Researcher: The target is an AlpA family phage regulatory protein from Moraxella, possibly a single domain of it: MQTLSKGGLSTAKDILPLLPFGRTTLWRKCKNGKFPKPQRLNASVTVWRNDEVNGWLANPSAWENFA

The starting binder is a nanobody, numbered sequentially rather than by an antibody scheme: QVQLVESGGALVQPGGSLRLSCAASGFSYVLLVMRWYRQAPGKEREWVAAIMLGADRTTYEDSVKGRFTISRDDARNTVYLQMNSLKPEDTAVYYCAASDIVIMASTIDDKEYNHWGQGTQVTVSS

Backbone model:
């Protein structure tokens, strides 16, 4: 499984190819705390921290079931 | 190498408050989970609270729930433990620990998955 560059930021276009689901599920998981929350660079640009997305990719069920 | 430095431990009266800080530094990138543990004299180290940094999800050991709050700064390099309504049984050395691997907060082999600080003493006494 490919990972994102350490220390960088990525958009939904960049991360969706690495995920086992699409855009609708991505946003639902972000809303429900089941995927790393994005941040807004400005009104038009939403990004994720690469290291957090890589953490999710390494162990999705642990991330989603964190309690 | 990641280094964790706790601060804020002090002597405080029962019912008082303290805020502990855990500053992460070193050569690592973003940490994923930060935890607080404590060890009272003559007891084994026990888990207190955890935060998943990317999702702002927190969990607490039952005896501190409602009294302690774990939080983080905007840069996600410093984690805090706000301790309110302190009791003598909260007396312990408090340690922070960090992992770049997400694991369940209550299921920990701490020797294999965590970086540890040196601890800060909290004493709750009249």
């Amino acid at each position: 499984m490919q990972t994102l560059s350490k220390g960088g930021l990525s958009t939904a276009k960049d991360i969706l190819p690495l995920l086992p689901f699409g855009r609708t599920t991505l946003w639902r998981k972000c809303k429900n705390g089941k995927f790393p929350k994005p941040q807004r660079l400005n009104a038009s640009v939403t990004v994720w921290r690469n290291d957090e997305v890589n953490g999710w990719l390494a162990n999705p069920s642990a991330w989603e079931n964190f309690a | 190498q990641v280094q964790l430095v706790e601060s804020g431990g002090a002597l405080v009266q029962p019912g008082g408050s303290l805020r502990l800080s855990c500053a992460a530094s070193g050569f690592s990138y973003v940490l994923l989970v930060m935890r607080w543990y404590r060890q009272a004299p003559g007891k084994e180290r026990e888990w207190v609270a955890a935060i998943m940094l990317g999702a702002d999800r927190t969990t607490y050991e039952d005896s501190v729930k409602g009294r302690f709050t774990i939080s983080r700064d905007d840069a996600r390099n410093t984690v805090y433990l706000q301790m309110n309504s302190l009791k003598p049984e909260d007396t312990a050395v408090y340690y922070c620990a960090a992992s770049d691997i997400v694991i369940m907060a209550s299921t920990i082999d701490d020797k294999e998955y965590n970086h540890w600080g040196q601890g800060t003493q909290v004493t709750v006494s009249s």

How does it sit?

Modeller: Every structure and outcome here is computed, and none rests on a binding measurement. The binder's V33, M52, A55, V102 and A105 gather around the target's aromatic W63 and F66, while R57 in CDR2 hydrogen-bonds to nearby target backbone. CDR1 meets target K6, D51 and E52, and framework R76 forms a salt bridge with that glutamate.

Researcher: Take that as the parent sequence. What does Y29→R/A55→L do?

Modeller: Binder Y29 rests against target K6, and A55 against W63. The variant is predicted to destabilize the complex, and has no reliable pose. Arginine might repel the lysine, or leucine might crowd the tryptophan.

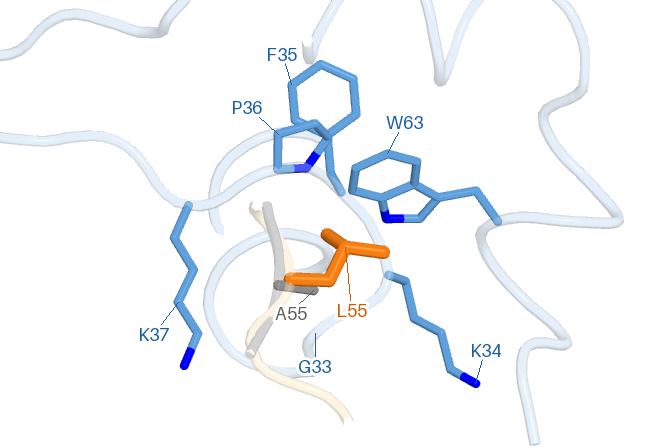
A55→L overlaid on the parent's pose, with the old side chain gray, the new one orange, and target residues including G33, K37 and W63 blue. In every panel, a dashed line is a polar contact in that particular model; only those that persist from model to model count as bonds in the text.

Researcher: And G54→H/A105→L?

Modeller: G54 makes a backbone hydrogen bond with target K37, and A105 touches target F66. This pair is predicted to destabilize the complex. Its placement is uncertain, but both swaps add bulk where room may be scarce.

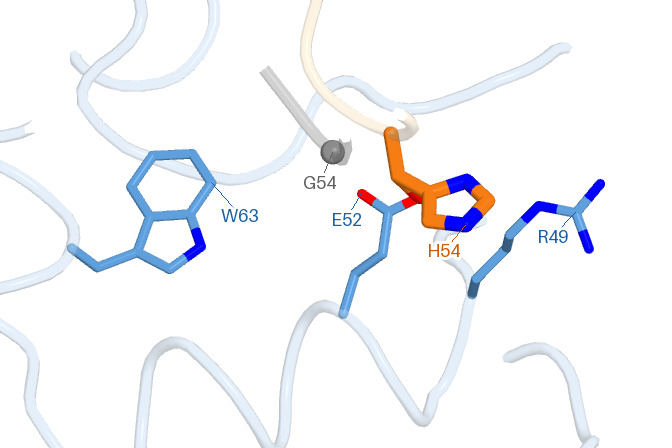
G54→H with target R49, E52 and W63.

Researcher: L32 lies against target E52, and V102 against A62 and W63. What about L32→K/V102→W?

Modeller: Destabilization is predicted. Lysine could in principle pair with the glutamate, but no dependable pose supports that, and tryptophan may be too large for valine's place.

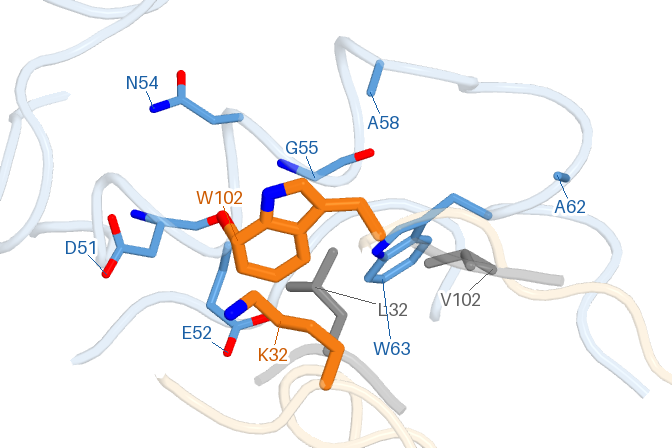
L32→K/V102→W with target residues including E52, A62 and W63.

Researcher: How does A55→L/I103→V fare?

Modeller: A55 sits on target W63, while I103 only grazes F66. The swaps are predicted to destabilize the complex, leaving the contacts unclear. Both variants containing L55 fare worse, which casts suspicion on its bulk, though neither isolates it.

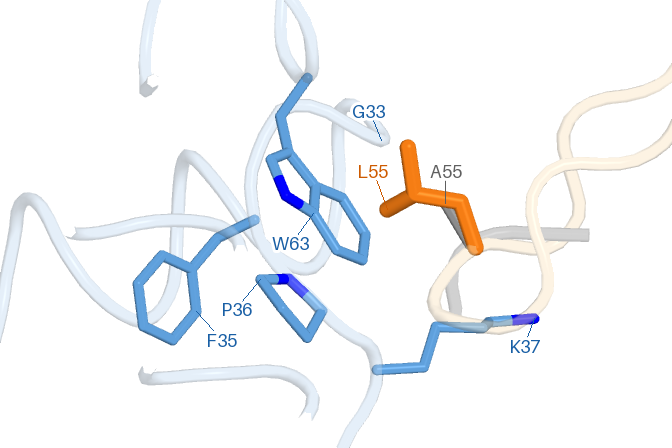
A55→L with target G33, F35, P36, K37 and W63.

Researcher: What about Y29→S/M52→L?

Modeller: Y29 touches target K6, and M52 lies across W63 and F66. This variant is predicted to stabilize the complex greatly, and becomes the parent sequence. S29 has no consistent contact, while L52 keeps both aromatic partners. Binder A105 also reaches target A67, and R57 no longer sits near the target's similarly charged K34. Leucine, less flexible than methionine, may fit the rings better, although removing the tyrosine could also matter.

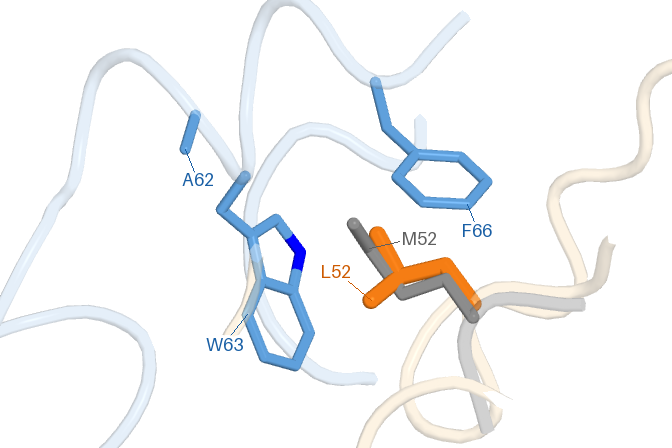
M52→L with target A62, W63 and F66.

Researcher: From that parent, what does L52→F/R57→Y do?

Modeller: L52 covers target W63 and F66. R57 hydrogen-bonds to the target backbone at G33, W63, E64 and F66. The prediction is a strongly destabilized complex with no settled arrangement. Tyrosine probably cannot reproduce arginine's spread of hydrogen bonds, and phenylalanine may overfill the leucine site.

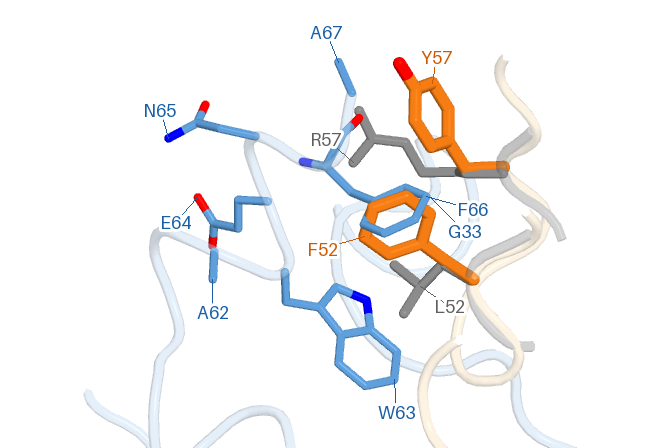
L52→F/R57→Y overlaid on the parent's pose, with target residues including G33, W63, E64 and F66.

Researcher: A50 touches target F66, and G54 bonds to the K37 backbone. How about A50→V/G54→Y?

Modeller: Together they are predicted to destabilize the complex severely. Without a trustworthy pose the cause is uncertain, but glycine permits tight turns and close approaches that tyrosine may prevent.

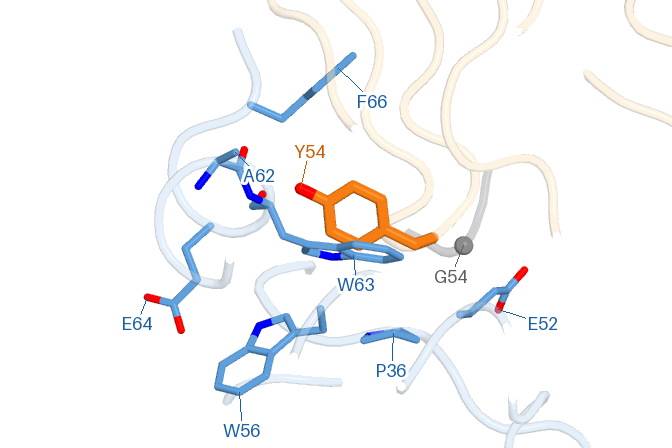
G54→Y overlaid on the parent's pose, with target residues including P36, E52 and W63.

Researcher: And G54→M/R57→L, where both old residues bond to target backbone?

Modeller: A large destabilization is predicted, with no clear binding geometry. Leucine's side chain cannot donate hydrogen bonds, and methionine may obstruct the approach to target K37.

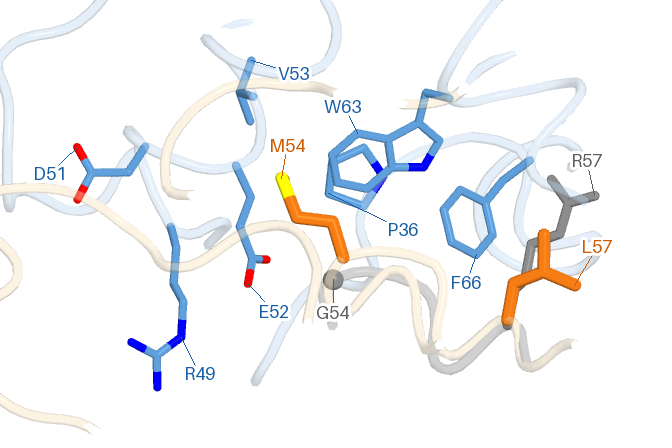
G54→M/R57→L overlaid on the parent's pose, with target residues including P36, E52, W63 and F66.

Researcher: What happens with L52→S/A55→I?

Modeller: L52 contacts target W63 and F66, and A55 now nestles against G33 and W63. These swaps are predicted to destabilize the complex greatly. The new contacts are unresolved, but serine plausibly gives up hydrophobic coverage, while branched isoleucine may fit poorly beside the target loop.

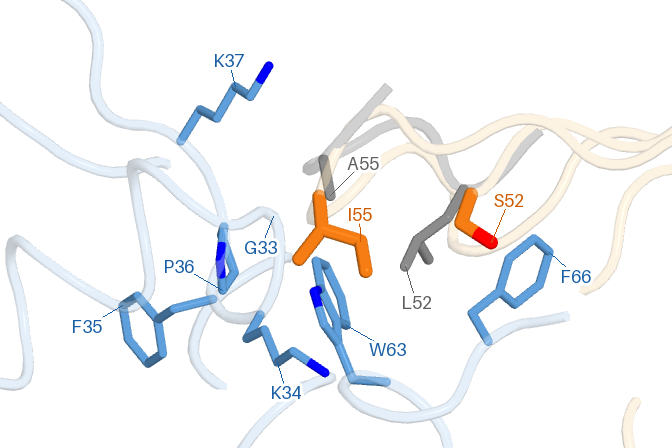
L52→S/A55→I overlaid on the parent's pose, with target residues including G33, W63 and F66.

Researcher: L52 sits on the aromatic pair, and A105 on target F66 and A67. What of L52→M/A105→M?

Modeller: It is predicted to destabilize the complex. M52 still touches both rings, but M105 keeps only A67, and binder M104 picks up target A62. The lost F66 contact or methionine's flexibility could account for the cost.

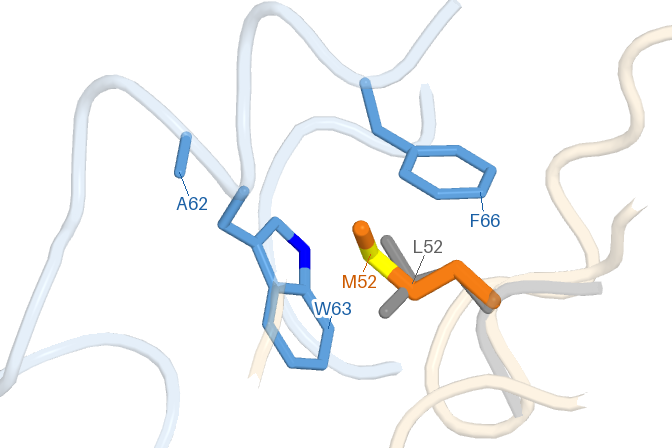
L52→M with target A62, W63 and F66.

Researcher: And L52→M/R57→K?

Modeller: Both old residues lean on target F66, with R57 also bonding to the surrounding backbone. The complex is predicted to be strongly destabilized, and no convincing pose emerges. Lysine retains the charge, so arginine's flat, hydrogen-bonding guanidinium group may be what matters, though M52 could share the blame.

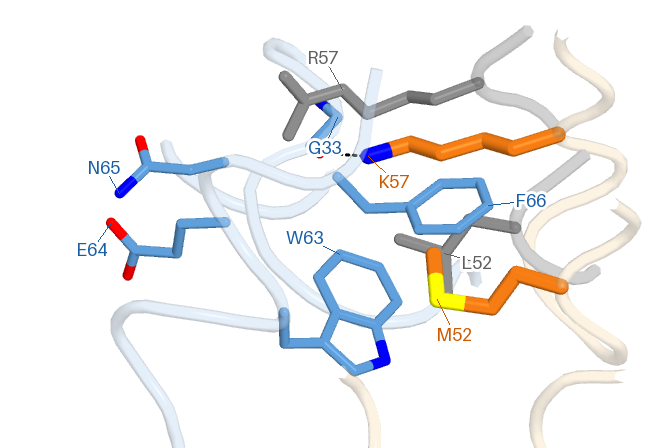
L52→M/R57→K with target G33, W63, E64, N65 and F66.

Researcher: R57→Y/T59→A changes that backbone-bonding arginine and a threonine touching target A67. What follows?

Modeller: Heavy destabilization is predicted, with the binder's position undetermined. Every replacement tried for R57 accompanies a large loss, suggesting its bonds are hard to substitute, although each comes with another swap.

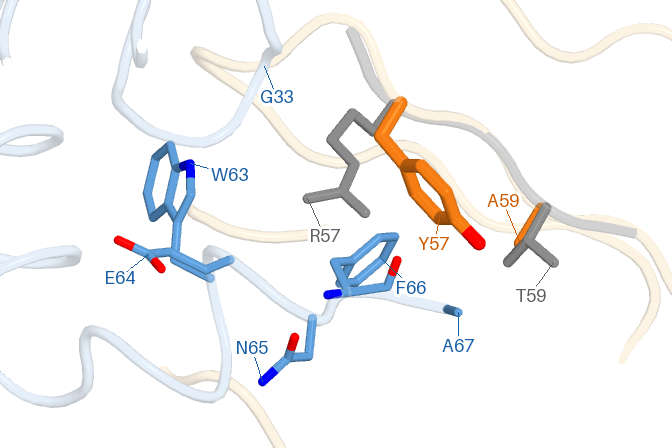
R57→Y/T59→A overlaid on the parent's pose, with target residues including G33, W63, F66 and A67.

Researcher: How about A55→N/T59→V?

Modeller: A55 touches target G33 and W63, and T59 touches A67. The pair is predicted to stabilize the complex greatly, and joins the parent sequence. N55 hydrogen-bonds to the G33 backbone while staying against W63, and V59 reaches both F66 and A67. Binder S29 gains a hydrogen bond to target D51, and G54 gains one to E52, while R57 lets go of G33 and V30 eases off D51. Asparagine seems to take over a bond from arginine as valine extends the hydrophobic cover, so either swap may contribute.

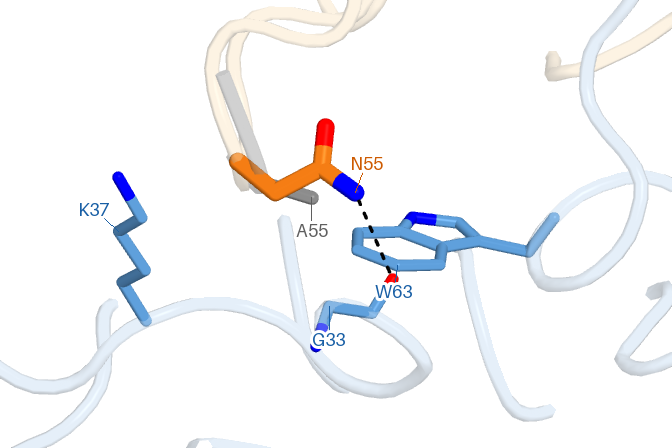
A55→N with target G33, K37 and W63.

Researcher: V33 and L52 both contact target F66, and L52 also meets W63. What does V33→Q/L52→M do?

Modeller: It is predicted to destabilize the complex sharply, and yields no credible pose. Glutamine may push a polar amide into a hydrophobic patch, adding to any cost of methionine.

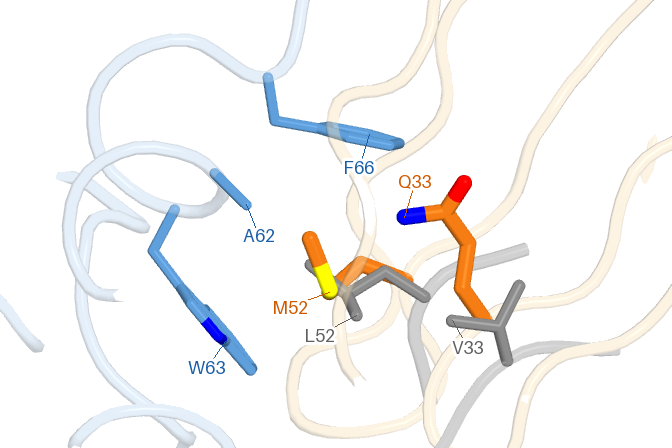
V33→Q/L52→M with target A62, W63 and F66.

Researcher: And S29→Q/V30→T in CDR1?

Modeller: S29 hydrogen-bonds to target D51 and, through its backbone, to R49, while V30 only brushes D51. Strong destabilization is predicted. T30 gains hydrogen bonds to D51, but Q29 loses serine's bonds, and binder V102 leaves target F66. The new bonds apparently fail to repay what is lost.

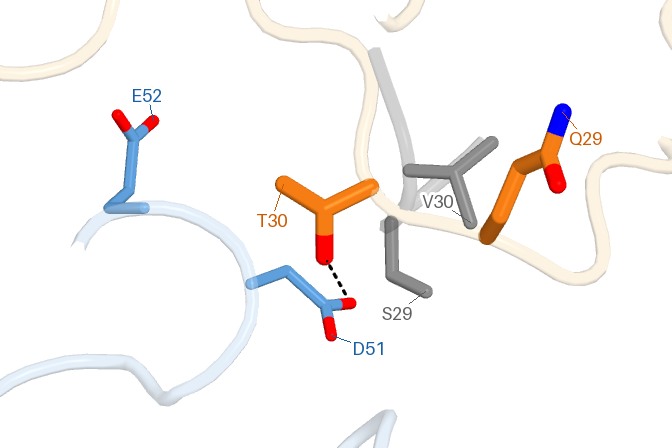
S29→Q/V30→T with target D51 and E52, the parent overlaid on the variant's pose.

Researcher: What about N55→A/E112→L?

Modeller: N55 bonds to target G33 and rests on W63, while E112 has no regular partner. This variant is predicted to destabilize the complex greatly. A55 touches both residues without the hydrogen bond, and L112 stays out of contact. R57 returns to G33, and the bonds from S29 to target D51 and G54 to target E52 disappear. That reversal, with V59 still present, suggests N55 organizes the network, though an indirect effect of L112 remains possible.

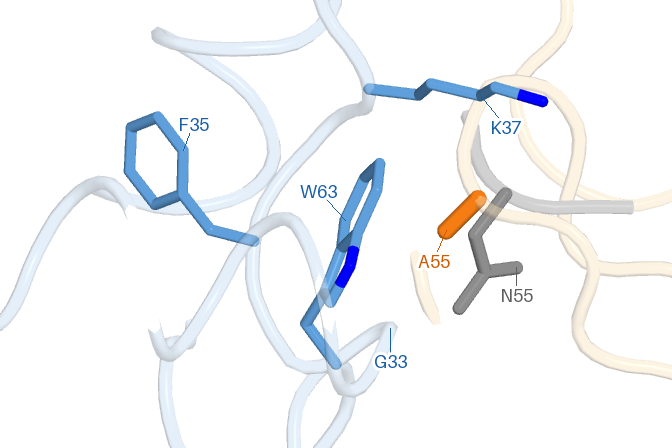
N55→A with target G33, F35, K37 and W63.

Researcher: With L52 on the target's aromatic pair and N55 bonded to G33, how does L52→M/N55→Q fare?

Modeller: The predicted result is a greatly destabilized complex. M52 keeps both rings. Q55 bonds to target E52 and the K37 backbone instead of G33, and binder G54 loses its bonds to those same partners. Binder A50 also leaves F66. The longer amide may displace its neighbour, though methionine's share cannot be separated.

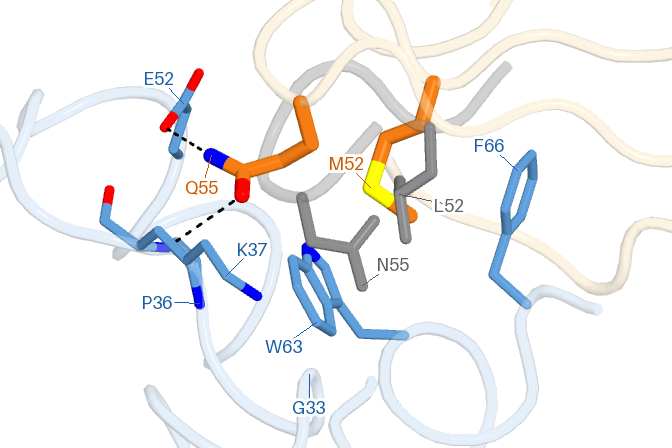
L52→M/N55→Q with target G33, P36, K37, E52, W63 and F66.

Researcher: And F27→N/L31→V?

Modeller: F27 has no persistent target contact, and L31 just skims target E52. The swaps are predicted to stabilize the complex, and both enter the parent sequence. N27 and V31 engage the target no more than their predecessors, so the contacts do not explain the gain.

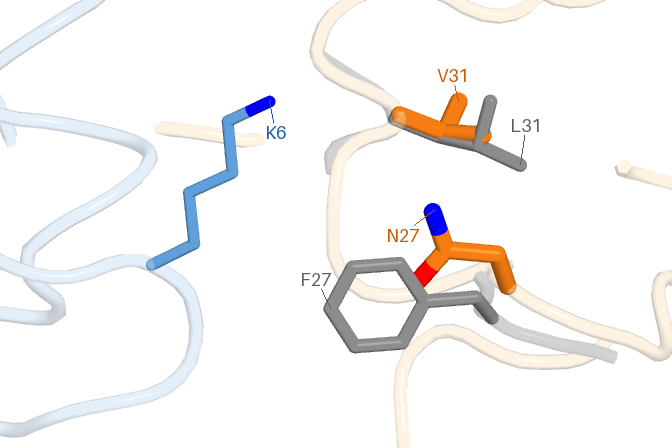
F27→N/L31→V with target K6.

Researcher: What does N55→G/D56→E do?

Modeller: N55 bonds to target G33 and lies against K37 and W63, while D56 has no lasting contact. The variant is predicted to destabilize the complex severely. E56 reaches K37, but G55 loses the G33 bond and hardly meets W63. Binder G54 loses its bond to target E52, and R57 trades the F66 backbone for that of W63. Glycine probably removes an anchor and loosens the loop.

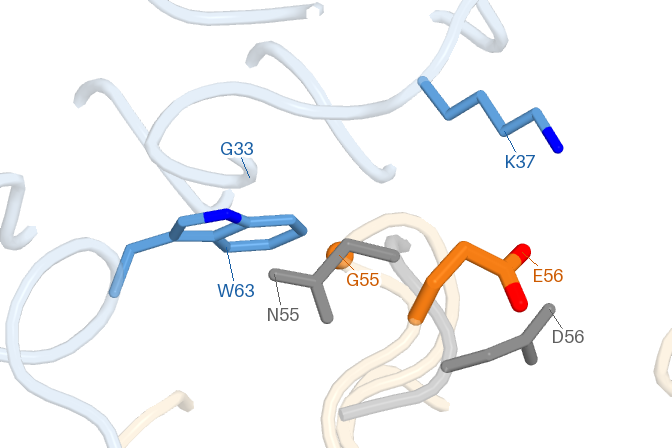
N55→G/D56→E with target G33, K37 and W63.

Researcher: Which design ranks best overall?

Modeller: The one carrying F27→N/Y29→S/L31→V/M52→L/A55→N/T59→V, which is predicted to form a far more stable complex than the start, with a confidently modelled interface: QVQLVESGGALVQPGGSLRLSCAASGNSSVVLVMRWYRQAPGKEREWVAAILLGNDRTVYEDSVKGRFTISRDDARNTVYLQMNSLKPEDTAVYYCAASDIVIMASTIDDKEYNHWGQGTQVTVSS

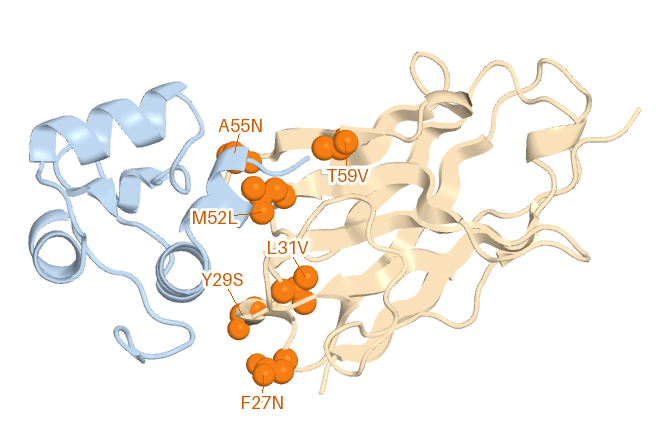
The whole final complex, with the target pale blue, the binder pale orange and side chains that differ from the start as orange spheres.

Researcher: So what does this target want from a binder?

Modeller: The predictions favor modestly sized hydrophobic side chains around target W63, F66 and A67, supplied by binder V33, A50, L52, V59, V102 and A105. Beside that patch they favor precise hydrogen bonding to target backbone: glycine at binder position 54 for K37, asparagine at 55 for G33, and arginine at 57 for F66. At the polar edge, the binder's small S29 bonds through its backbone to target R49, while L32 and R76 meet target E52.

Since the swaps come in pairs, individual preferences are inferences. The predictions argue against extra bulk at binder positions 54, 102 and 105, polar side chains at 33 and 52, and a missing or large hydrophobic side chain at 55. Even conservative swaps such as L52→M, N55→Q and R57→K appear only in variants predicted to destabilize the complex, so side-chain length and shape seem to matter alongside chemical class.